Q: What is the starting design, and how does it sit on this bacterial MarR family transcriptional regulator?

Target: MSARPAPSWDPEAAPTFWINHASRLLMRQFEQRLRPLDFGMAYMPVVIALEEQGPLLQKQLAEYARVEQPTMAALLTRMERDGLIQREPHPDDKRASQISLSAKARERLPRAKEQLTEVAEQATAGLSERERATFMALLHRVVANLEPASGD

Starting binder: GETRAERALKRAIENLEKAEAYEGDKEKILEYLQRAFNAINDAVYFAYIKLEPVDLDEFVEADLDFDRRFLELLRRLRAQ

Here is the predicted structure of the unmutated complex.
């Protein structure tokens, strides 16, 4: 009377397997497109925040990207090494520093955004307007089902 | 030290290799594959979502190599 082994596990039949797989394929494509610009996918939340908001403290960047302080510190060190950010004294507190985009990053960012757009178009190539609308609606429903209902 | 992403990736590859090498029944192979699947999802979360410091070029290639091998083995098991 022992239960049979769980032979019904079939990840290829699960939409969530394919969502994860597509995400990993997208990550590869983005990385390959951004690398010649000295950008990387991990850098993009920082780059976008600094473009939109101007100079920010490390704590503000960590909050924006929803990562821990040591993780953001290591990321910023790597971005600084790659010449994409600079640190400058905070205007109201000389002991504090804030992070801003370098001239190199500002110059290259339009091309980086173009690459991201091209990957998105490649990923959905051949879908009709109706198919794209349906796909987006279904993806939004999946996302809604997975997010916490109350935020806690 | 080694990040959670790197540890999880090692676990994923380790279980995949056990599944590939196992010469016994299909049920045990599926058990190794399920462990590998859970571990690769952890690795992806820590590397891509939590942004733990990894070499993303190497990580992405290993991740995709894992997927190819994982799917190949699953398909062989279903064909039996």
């Amino acid at each position: 009377m022992s239960a049979r082994p769980a032979p019904s596990w079939d990840p290829e039949a699960a939409p969530t397997f394919w969502i994860n797989h597509a995400s990993r394929l997208l990550m590869r494509q983005f990385e390959q497109r951004l690398r010649p610009l000295d950008f990387g996918m991990a850098y993009m939340p920082v780059v976008i925040a600094l473009e939109e908001q101007g100079p920010l403290l490390q704590k503000q960047l960590a909050e924006y990207a929803r990562v821990e302080q040591p993780t953001m510190a290591a990321l910023l060190t790597r971005m600084e090494r790659d010449g994409l950010i600079q640190r400058e004294p905070h205007p109201d507190d000389k002991r504090a520093s804030q992070i801003s985009l370098s001239a190199k990053a500002r110059e290259r960012l339009p091309r980086a955004k173009e690459q991201l757009t091209e990957v998105a178009e490649q990923a959905t190539a051949g879908l009709s307007e109706r198919e794209r609308a349906t796909f987006m609606a279904l993806l939004h429903r999946v996302v809604a089902n997975l997010e916490p209902a109350s935020g806690d | 030290g080694e990040t959670r992403a790197e540890r999880a990736l090692k676990r994923a590859i380790e279980n995949l290799e056990k599944a590939e090498a196992y010469e016994g029944d299909k049920e045990k192979i599926l058990e190794y594959l399920q462990r590998a699947f859970n571990a690769i999802n952890d690795a992806v979360y820590f590397a891509y979502i939590k942004l733990e410091p990894v070499d993303l070029d190497e990580f992405v290639e290993a991740d995709l190599d894992f997927d190819r091998r994982f799917l190949e083995l699953l398909r062989r098991l279903r064909a039996q």

A: None of these binders has been made or tested; all structures and outcomes are predictions. The binder's helices 2 and 3 lie against target Phe17, His21, Arg24, Met27 and Arg28. At one end they cover target Trp9; at the other, their connecting loop reaches target Ala42 and Val67.

Q: Phe37, in helix 2, rests on target Trp9 and Phe17. Is Phe37→Trp bad news for predicted binding?

A: No, the prediction is neutral, so the baseline, our best design so far, stays. The larger ring also reaches target Asn20 and Arg24, without evident benefit.

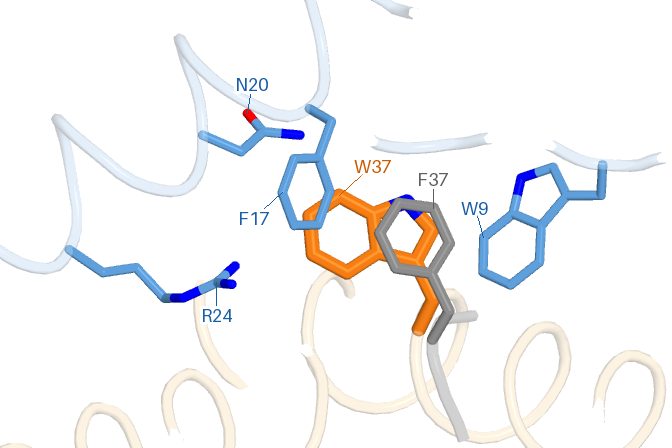
Phe37→Trp, with the old side chain gray, the new one orange, and target Trp9, Phe17, Asn20 and Arg24 blue. Throughout, dashed lines are the polar contacts of just the one model drawn; the description keeps to bonds found in a majority of the models.

Q: Is Ile49→Leu/Lys50→Ile/Glu52→Gly/Asp63→Lys predicted to bind better or worse? Around the loop, Ile49 and Glu52 graze the target, and Lys50 hydrogen-bonds to target Arg66's backbone. Asp63, in helix 3, salt-bridges target Arg24.

A: Far worse, by prediction, with no reliable placement. Lysine facing Arg24 may be repelled, though no edit is isolated.

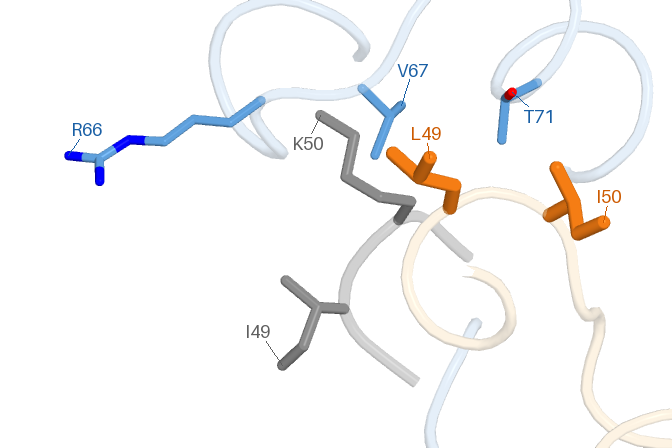
Lys50→Ile and Ile49→Leu overlaid on the baseline pose, beside target Arg66, Val67 and Thr71.

Q: Could Phe37→Lys/Tyr48→Leu/Lys50→Gln/Arg78→His boost modelled affinity? Besides the Phe37 and Lys50 contacts, Tyr48 lies against target Arg24 and Met27, and Arg78 pairs with target Asp10 and Glu12.

A: No, predicted binding drops sharply, and the pose is uncertain. Losing aromatic packing and salt bridges together may be too costly.

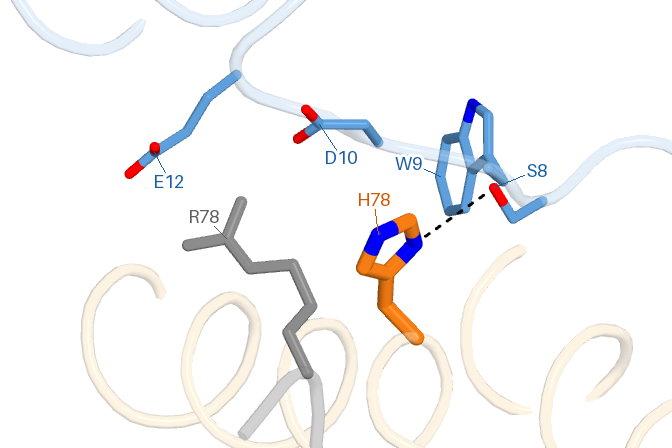
Arg78→His with target Ser8, Trp9, Asp10 and Glu12.

Q: Is Phe37→Trp/Lys50→Leu/Leu51→Tyr/Asp63→Phe bad news? The new position here, Leu51 in the loop, touches target Ala42 and Val67.

A: No, good news: predicted binding rises, making this the baseline. Tyr51 keeps those partners, Trp37 adds target Asn20, and Phe63 lies on target Arg24 without the salt bridge. Leu50 loses the backbone bond. Extra aromatic surface may compensate.

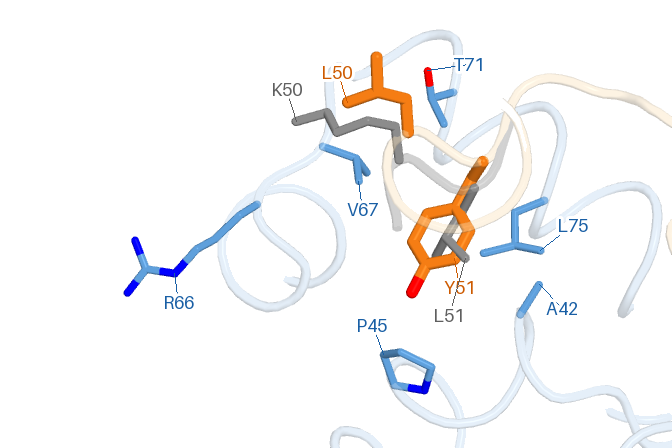
Leu51→Tyr and Lys50→Leu among target Ala42, Pro45, Arg66, Val67, Thr71 and Leu75.

Q: Asp57, in helix 3, pairs with target Arg35 but sits near target Glu31. Is Asp57→Gly better or worse?

A: Better in the model, and it is kept. Glycine hardly meets either residue, while binder Tyr51, Leu56 and Val60 gain packing. Relieving repulsion between the acids probably outweighs the lost bridge.

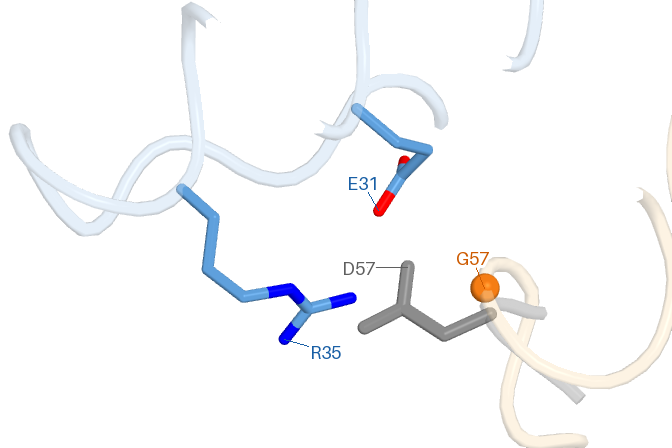
Asp57→Gly beside target Glu31 and Arg35.

Q: Val60, in helix 3, contacts target Arg24, Met27 and Arg28. Could Val60→Phe strengthen computed binding?

A: No, it is expected to weaken it, so valine stays. The ring retains only Met27, suggesting a poorer fit in these surroundings.

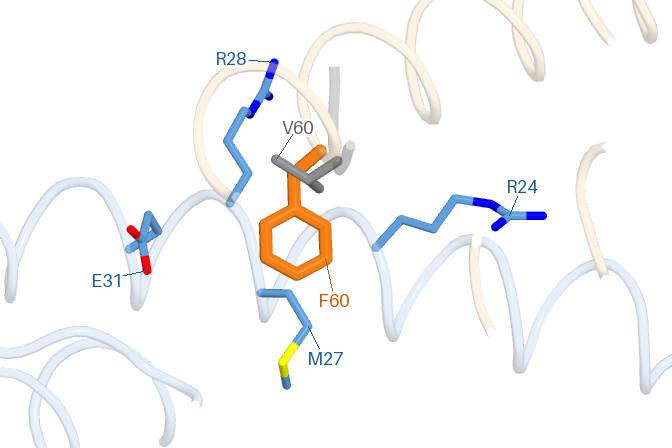
Val60→Phe with target Arg24, Met27, Arg28 and Glu31.

Q: In helix 2, Tyr48 now meets target Met27 and Met41, while Leu50 skims target Val67 and Thr71. Does Tyr48→Val/Leu50→Lys hurt?

A: No, computed binding improves, and both edits carry forward. Val48 keeps only Met27, and Lys50 makes just glancing contact, so the contacts don't explain the gain.

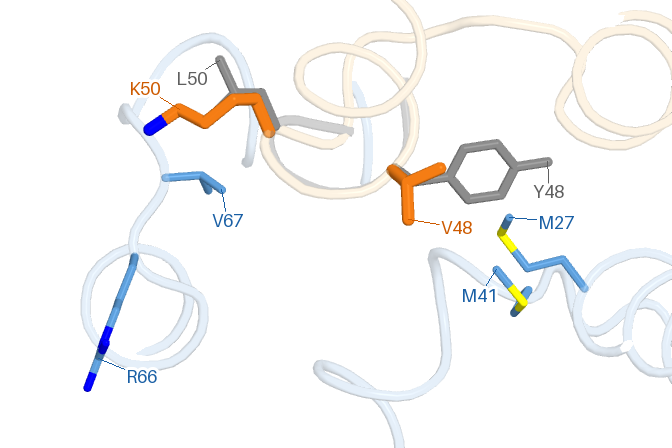
Tyr48→Val/Leu50→Lys near target Met27, Met41, Arg66 and Val67.

Q: How would Tyr51→Leu/Phe63→Asp/Leu64→Glu/Leu71→Phe compare? Tyr51 touches target Pro45, Ala65, Val67 and Leu75. Along helix 3, Phe63 meets target Arg24; Leu64, target Arg24, Leu25 and Arg28; and Leu71, target Glu12, Phe17 and Trp18.

A: It is predicted to bind better and becomes the baseline. Asp63 bridges target Arg24 and Arg28, Glu64 rests against Arg28, Phe71 covers target Phe17 and His21, and Leu51 meets target Ala42 and Val67. Acids plausibly suit those arginines, but the edits' contributions can't be separated.

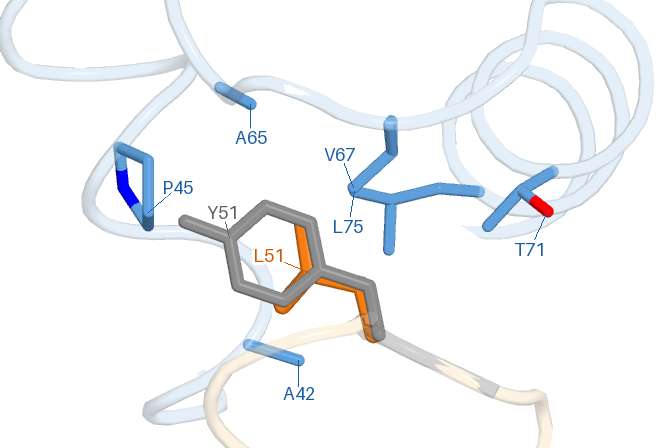
Tyr51→Leu among target Ala42, Pro45, Ala65, Val67 and Leu75.

Q: Val60 now touches target Arg28 and Glu31. Could Val60→Phe help in this setting?

A: No, predicted binding stays level, and valine remains. The ring adds target Met27, but binder Asp63 and Asp67 each lose a hydrogen bond, perhaps cancelling the benefit.

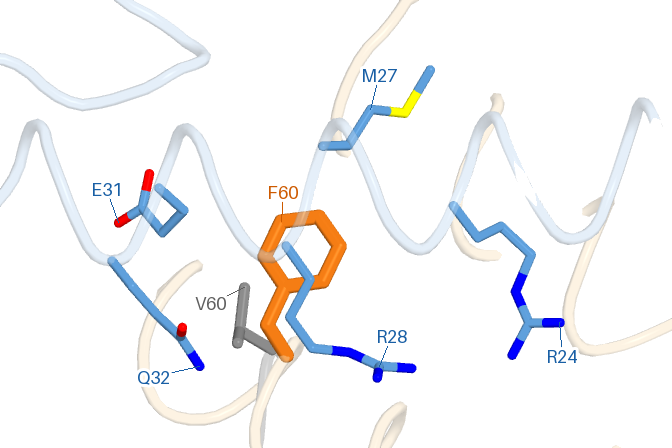
Val60→Phe with target Arg24, Met27, Arg28, Glu31 and Gln32.

Q: Asp67, in helix 3, hydrogen-bonds to target His21 and bridges target Arg24 and Arg28. Is Asp67→Ala bad news?

A: Yes, modelled binding suffers. Alanine merely brushes Arg24. Binder Glu64 picks up a bridge to Arg28, but apparently cannot replace a carboxylate serving three partners.

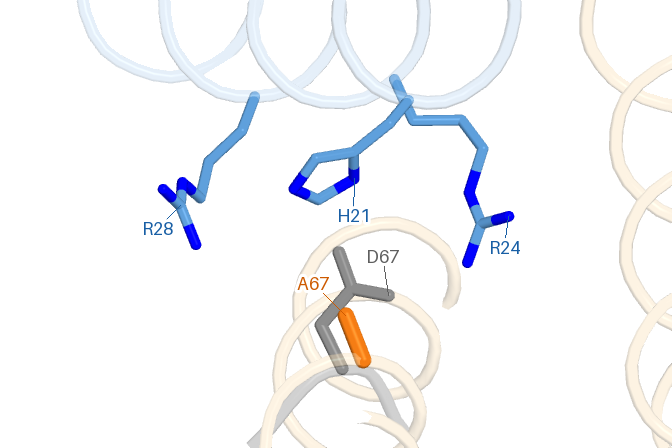
Asp67→Ala facing target His21, Arg24 and Arg28.

Q: Is Gln34→Leu/Trp37→Arg/Val60→Gln/Asp67→Gln better or worse? Beyond the Val60 and Asp67 contacts, Gln34 touches target Trp9, and Trp37 spans target Trp9, Phe17, His21 and Arg24.

A: Far worse, by prediction, and no dependable pose emerges. Adding a positive charge while removing a negative one probably suits the target's arginines poorly.

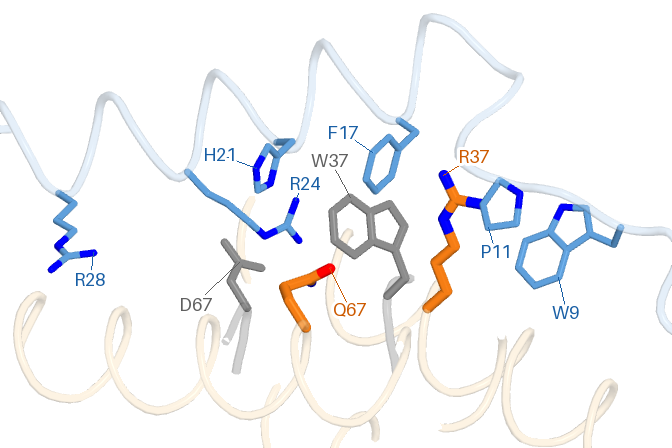
Trp37→Arg and Asp67→Gln with target Trp9, Phe17, His21, Arg24 and Arg28.

Q: Leu33, in helix 2, now only grazes target Trp9. Could Leu33→Arg raise predicted affinity?

A: No, computed binding falls steeply, leaving the placement unclear. So faint a contact doesn't explain that; leucine may support the binder's own fold.

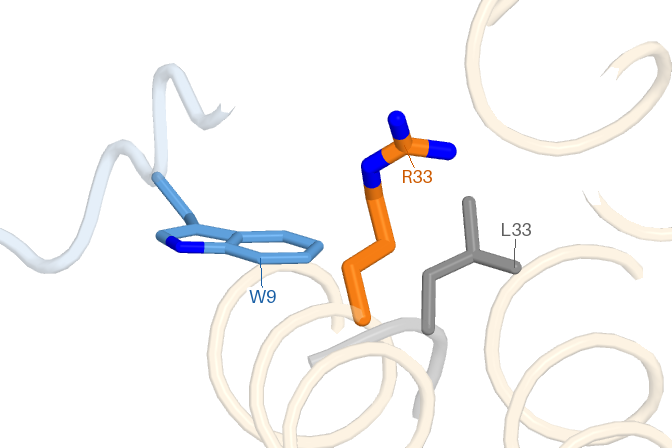
Leu33→Arg overlaid on the baseline pose, beside target Trp9.

Q: Val44, in helix 2, meets target Arg24 and Met27; Leu56, in helix 3, meets target Glu31, Met41 and Ala42. Is Val44→Ala/Leu56→Ala harmful?

A: No, predicted binding rises, and this mutant becomes the baseline. Ala44 keeps Arg24, and Ala56 keeps Glu31 and Met41. Binder Asn41 gains a hydrogen bond to Arg24, while binder Leu51 and Phe59 add packing. Smaller side chains may let their neighbours settle closer.

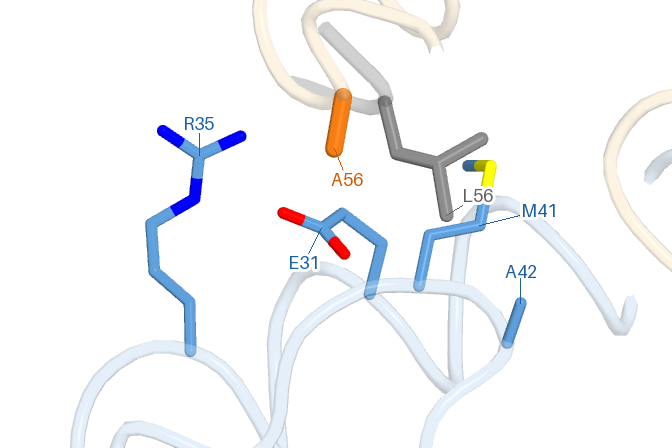
Leu56→Ala near target Glu31, Arg35, Met41 and Ala42.

Q: Lys50 again bonds to target Arg66's backbone, and Asp67 holds its three partners. Is Lys50→Gln/Asp67→Gly expected to bind better or worse?

A: Far worse in the model. Both positions lose their polar bonds, and binder Asn41 loses its bond to target Arg24. Glycine may also loosen helix 3.

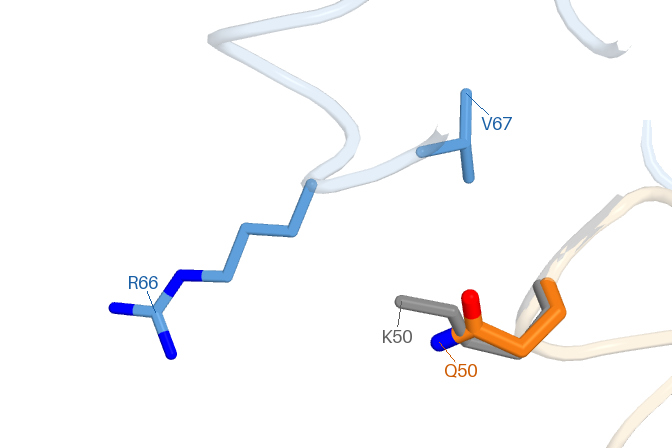
Lys50→Gln beside target Arg66 and Val67.

Q: Leu51 nestles against target Ala42, Val67 and Leu75. Could Leu51→Arg boost modelled binding?

A: No, a reduction is predicted. Arginine trades Leu75 for target Pro45, and binder Lys50 loses its backbone bond. This nonpolar patch probably disfavors a charge.

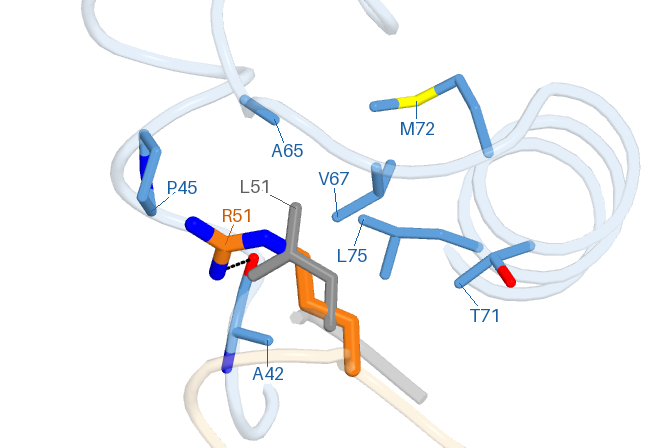
Leu51→Arg among target Ala42, Pro45, Val67 and Leu75.

Q: Ile40, in helix 2, touches target Arg24, while Asp63 bridges both that and target Arg28. Is Ile40→Val/Asp63→Leu bad news?

A: Yes, expected binding declines. Both new residues still touch Arg24, but position 63's bridges vanish, and binder Asp67 loses its bonds to target His21 and Arg28. The thinner polar network is the likely cause.

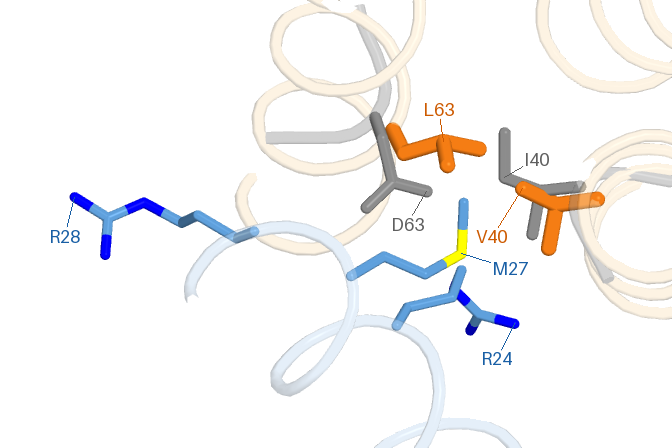
Ile40→Val/Asp63→Leu with target Arg24, Met27 and Arg28.

Q: Val48 rests on target Met27, and Leu74, in helix 3, on target Pro11 and Glu12. Is Val48→Ala/Leu74→Tyr better or worse?

A: Neither; the prediction is about the same, and the baseline stands. Both keep their partners, suggesting some tolerance for size.

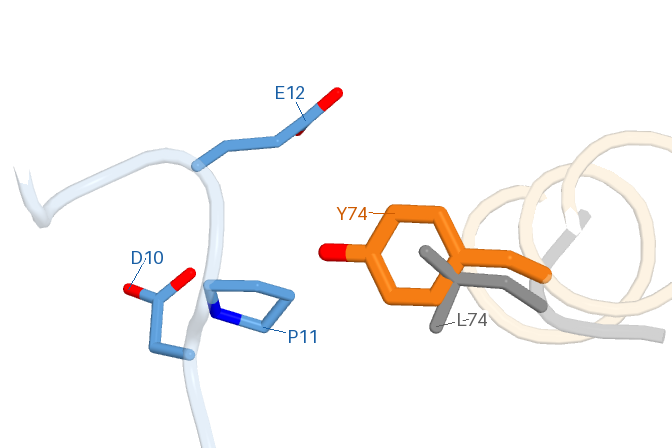
Leu74→Tyr beside target Asp10, Pro11 and Glu12.

Q: Leu30, in helix 2, skims target Ser8 and Trp9; Arg78, late in helix 3, bridges target Asp10 and Glu12. Could Leu30→Ala/Arg78→Glu improve computed affinity?

A: No, modelled binding stays level, so neither is adopted. Glu78 faces like charges, while binder Ala30 and Leu33 gain contact with Trp9 and binder Trp37 loses it. Those bridges may matter little, or the repacking may offset their loss.

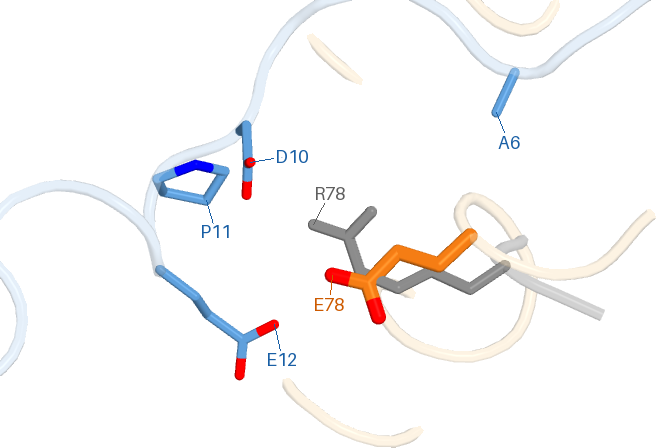
Arg78→Glu near target Ala6, Asp10, Pro11 and Glu12.

Q: Gln34 still lies on target Trp9, and Asp67 engages target His21, Arg24 and Arg28. Does Gln34→Leu/Asp67→Phe hurt?

A: Yes, predicted binding suffers badly. Leu34 keeps Trp9, but Phe67 only leans on Arg24, and binder Trp37 and Ile40 lose packing. Again the missing carboxylate is the likeliest reason.

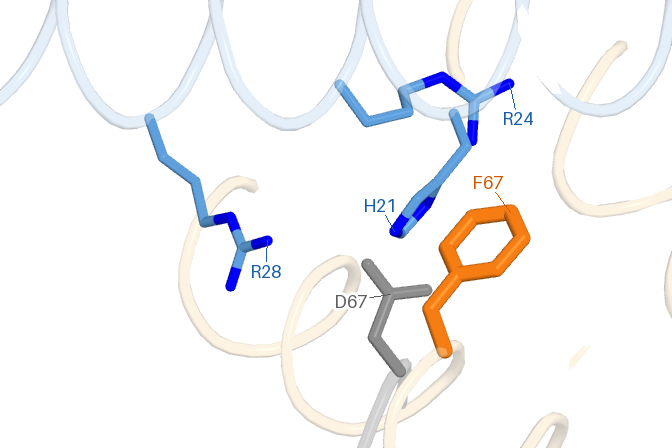
Asp67→Phe facing target His21, Arg24 and Arg28.

Q: Which design comes out best overall?

A: The baseline reached with Val44→Ala/Leu56→Ala, which has a confidently modelled interface and far better predicted binding than the start. Altogether it carries Phe37→Trp/Val44→Ala/Tyr48→Val/Leu56→Ala/Asp57→Gly/Leu64→Glu/Leu71→Phe.

Final binder: GETRAERALKRAIENLEKAEAYEGDKEKILEYLQRAWNAINDAAYFAVIKLEPVDAGEFVEADEDFDRRFFELLRRLRAQ

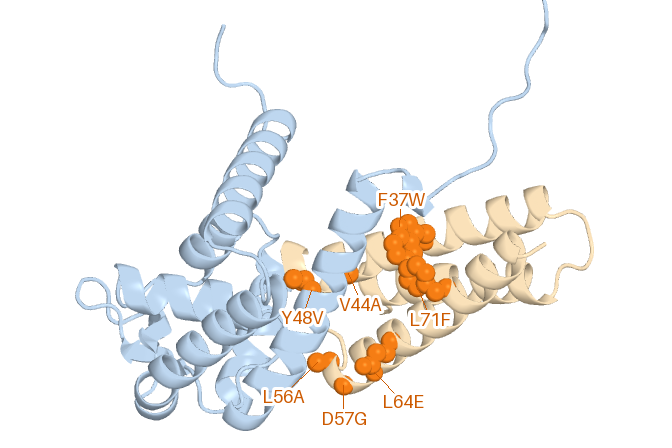
The final complex, with the target pale blue, the binder pale orange and side chains that differ from the start as orange spheres.

Q: What does this target want from a binder?

A: The predictions favor acids facing target Arg24 and Arg28. Binder Asp67, which also bonds to target His21, is the clearest case; support for Asp63 comes only from combined edits, one of which does well without it. Around them, the favored binder has aromatics at 37, 70 and 71 against target Phe17, an uncharged, hydrophobic residue at 51, and Lys50 reaching the target's backbone. Small side chains suit binder positions 44, 48, 56 and 57, though only Gly57 is assessed alone.

They argue against replacing binder Asp67, putting arginine at 33 or 51, or keeping an acid at 57 beside target Glu31. Phenylalanine at 60 is neutral at best, so added bulk is no sure route to stronger predicted binding.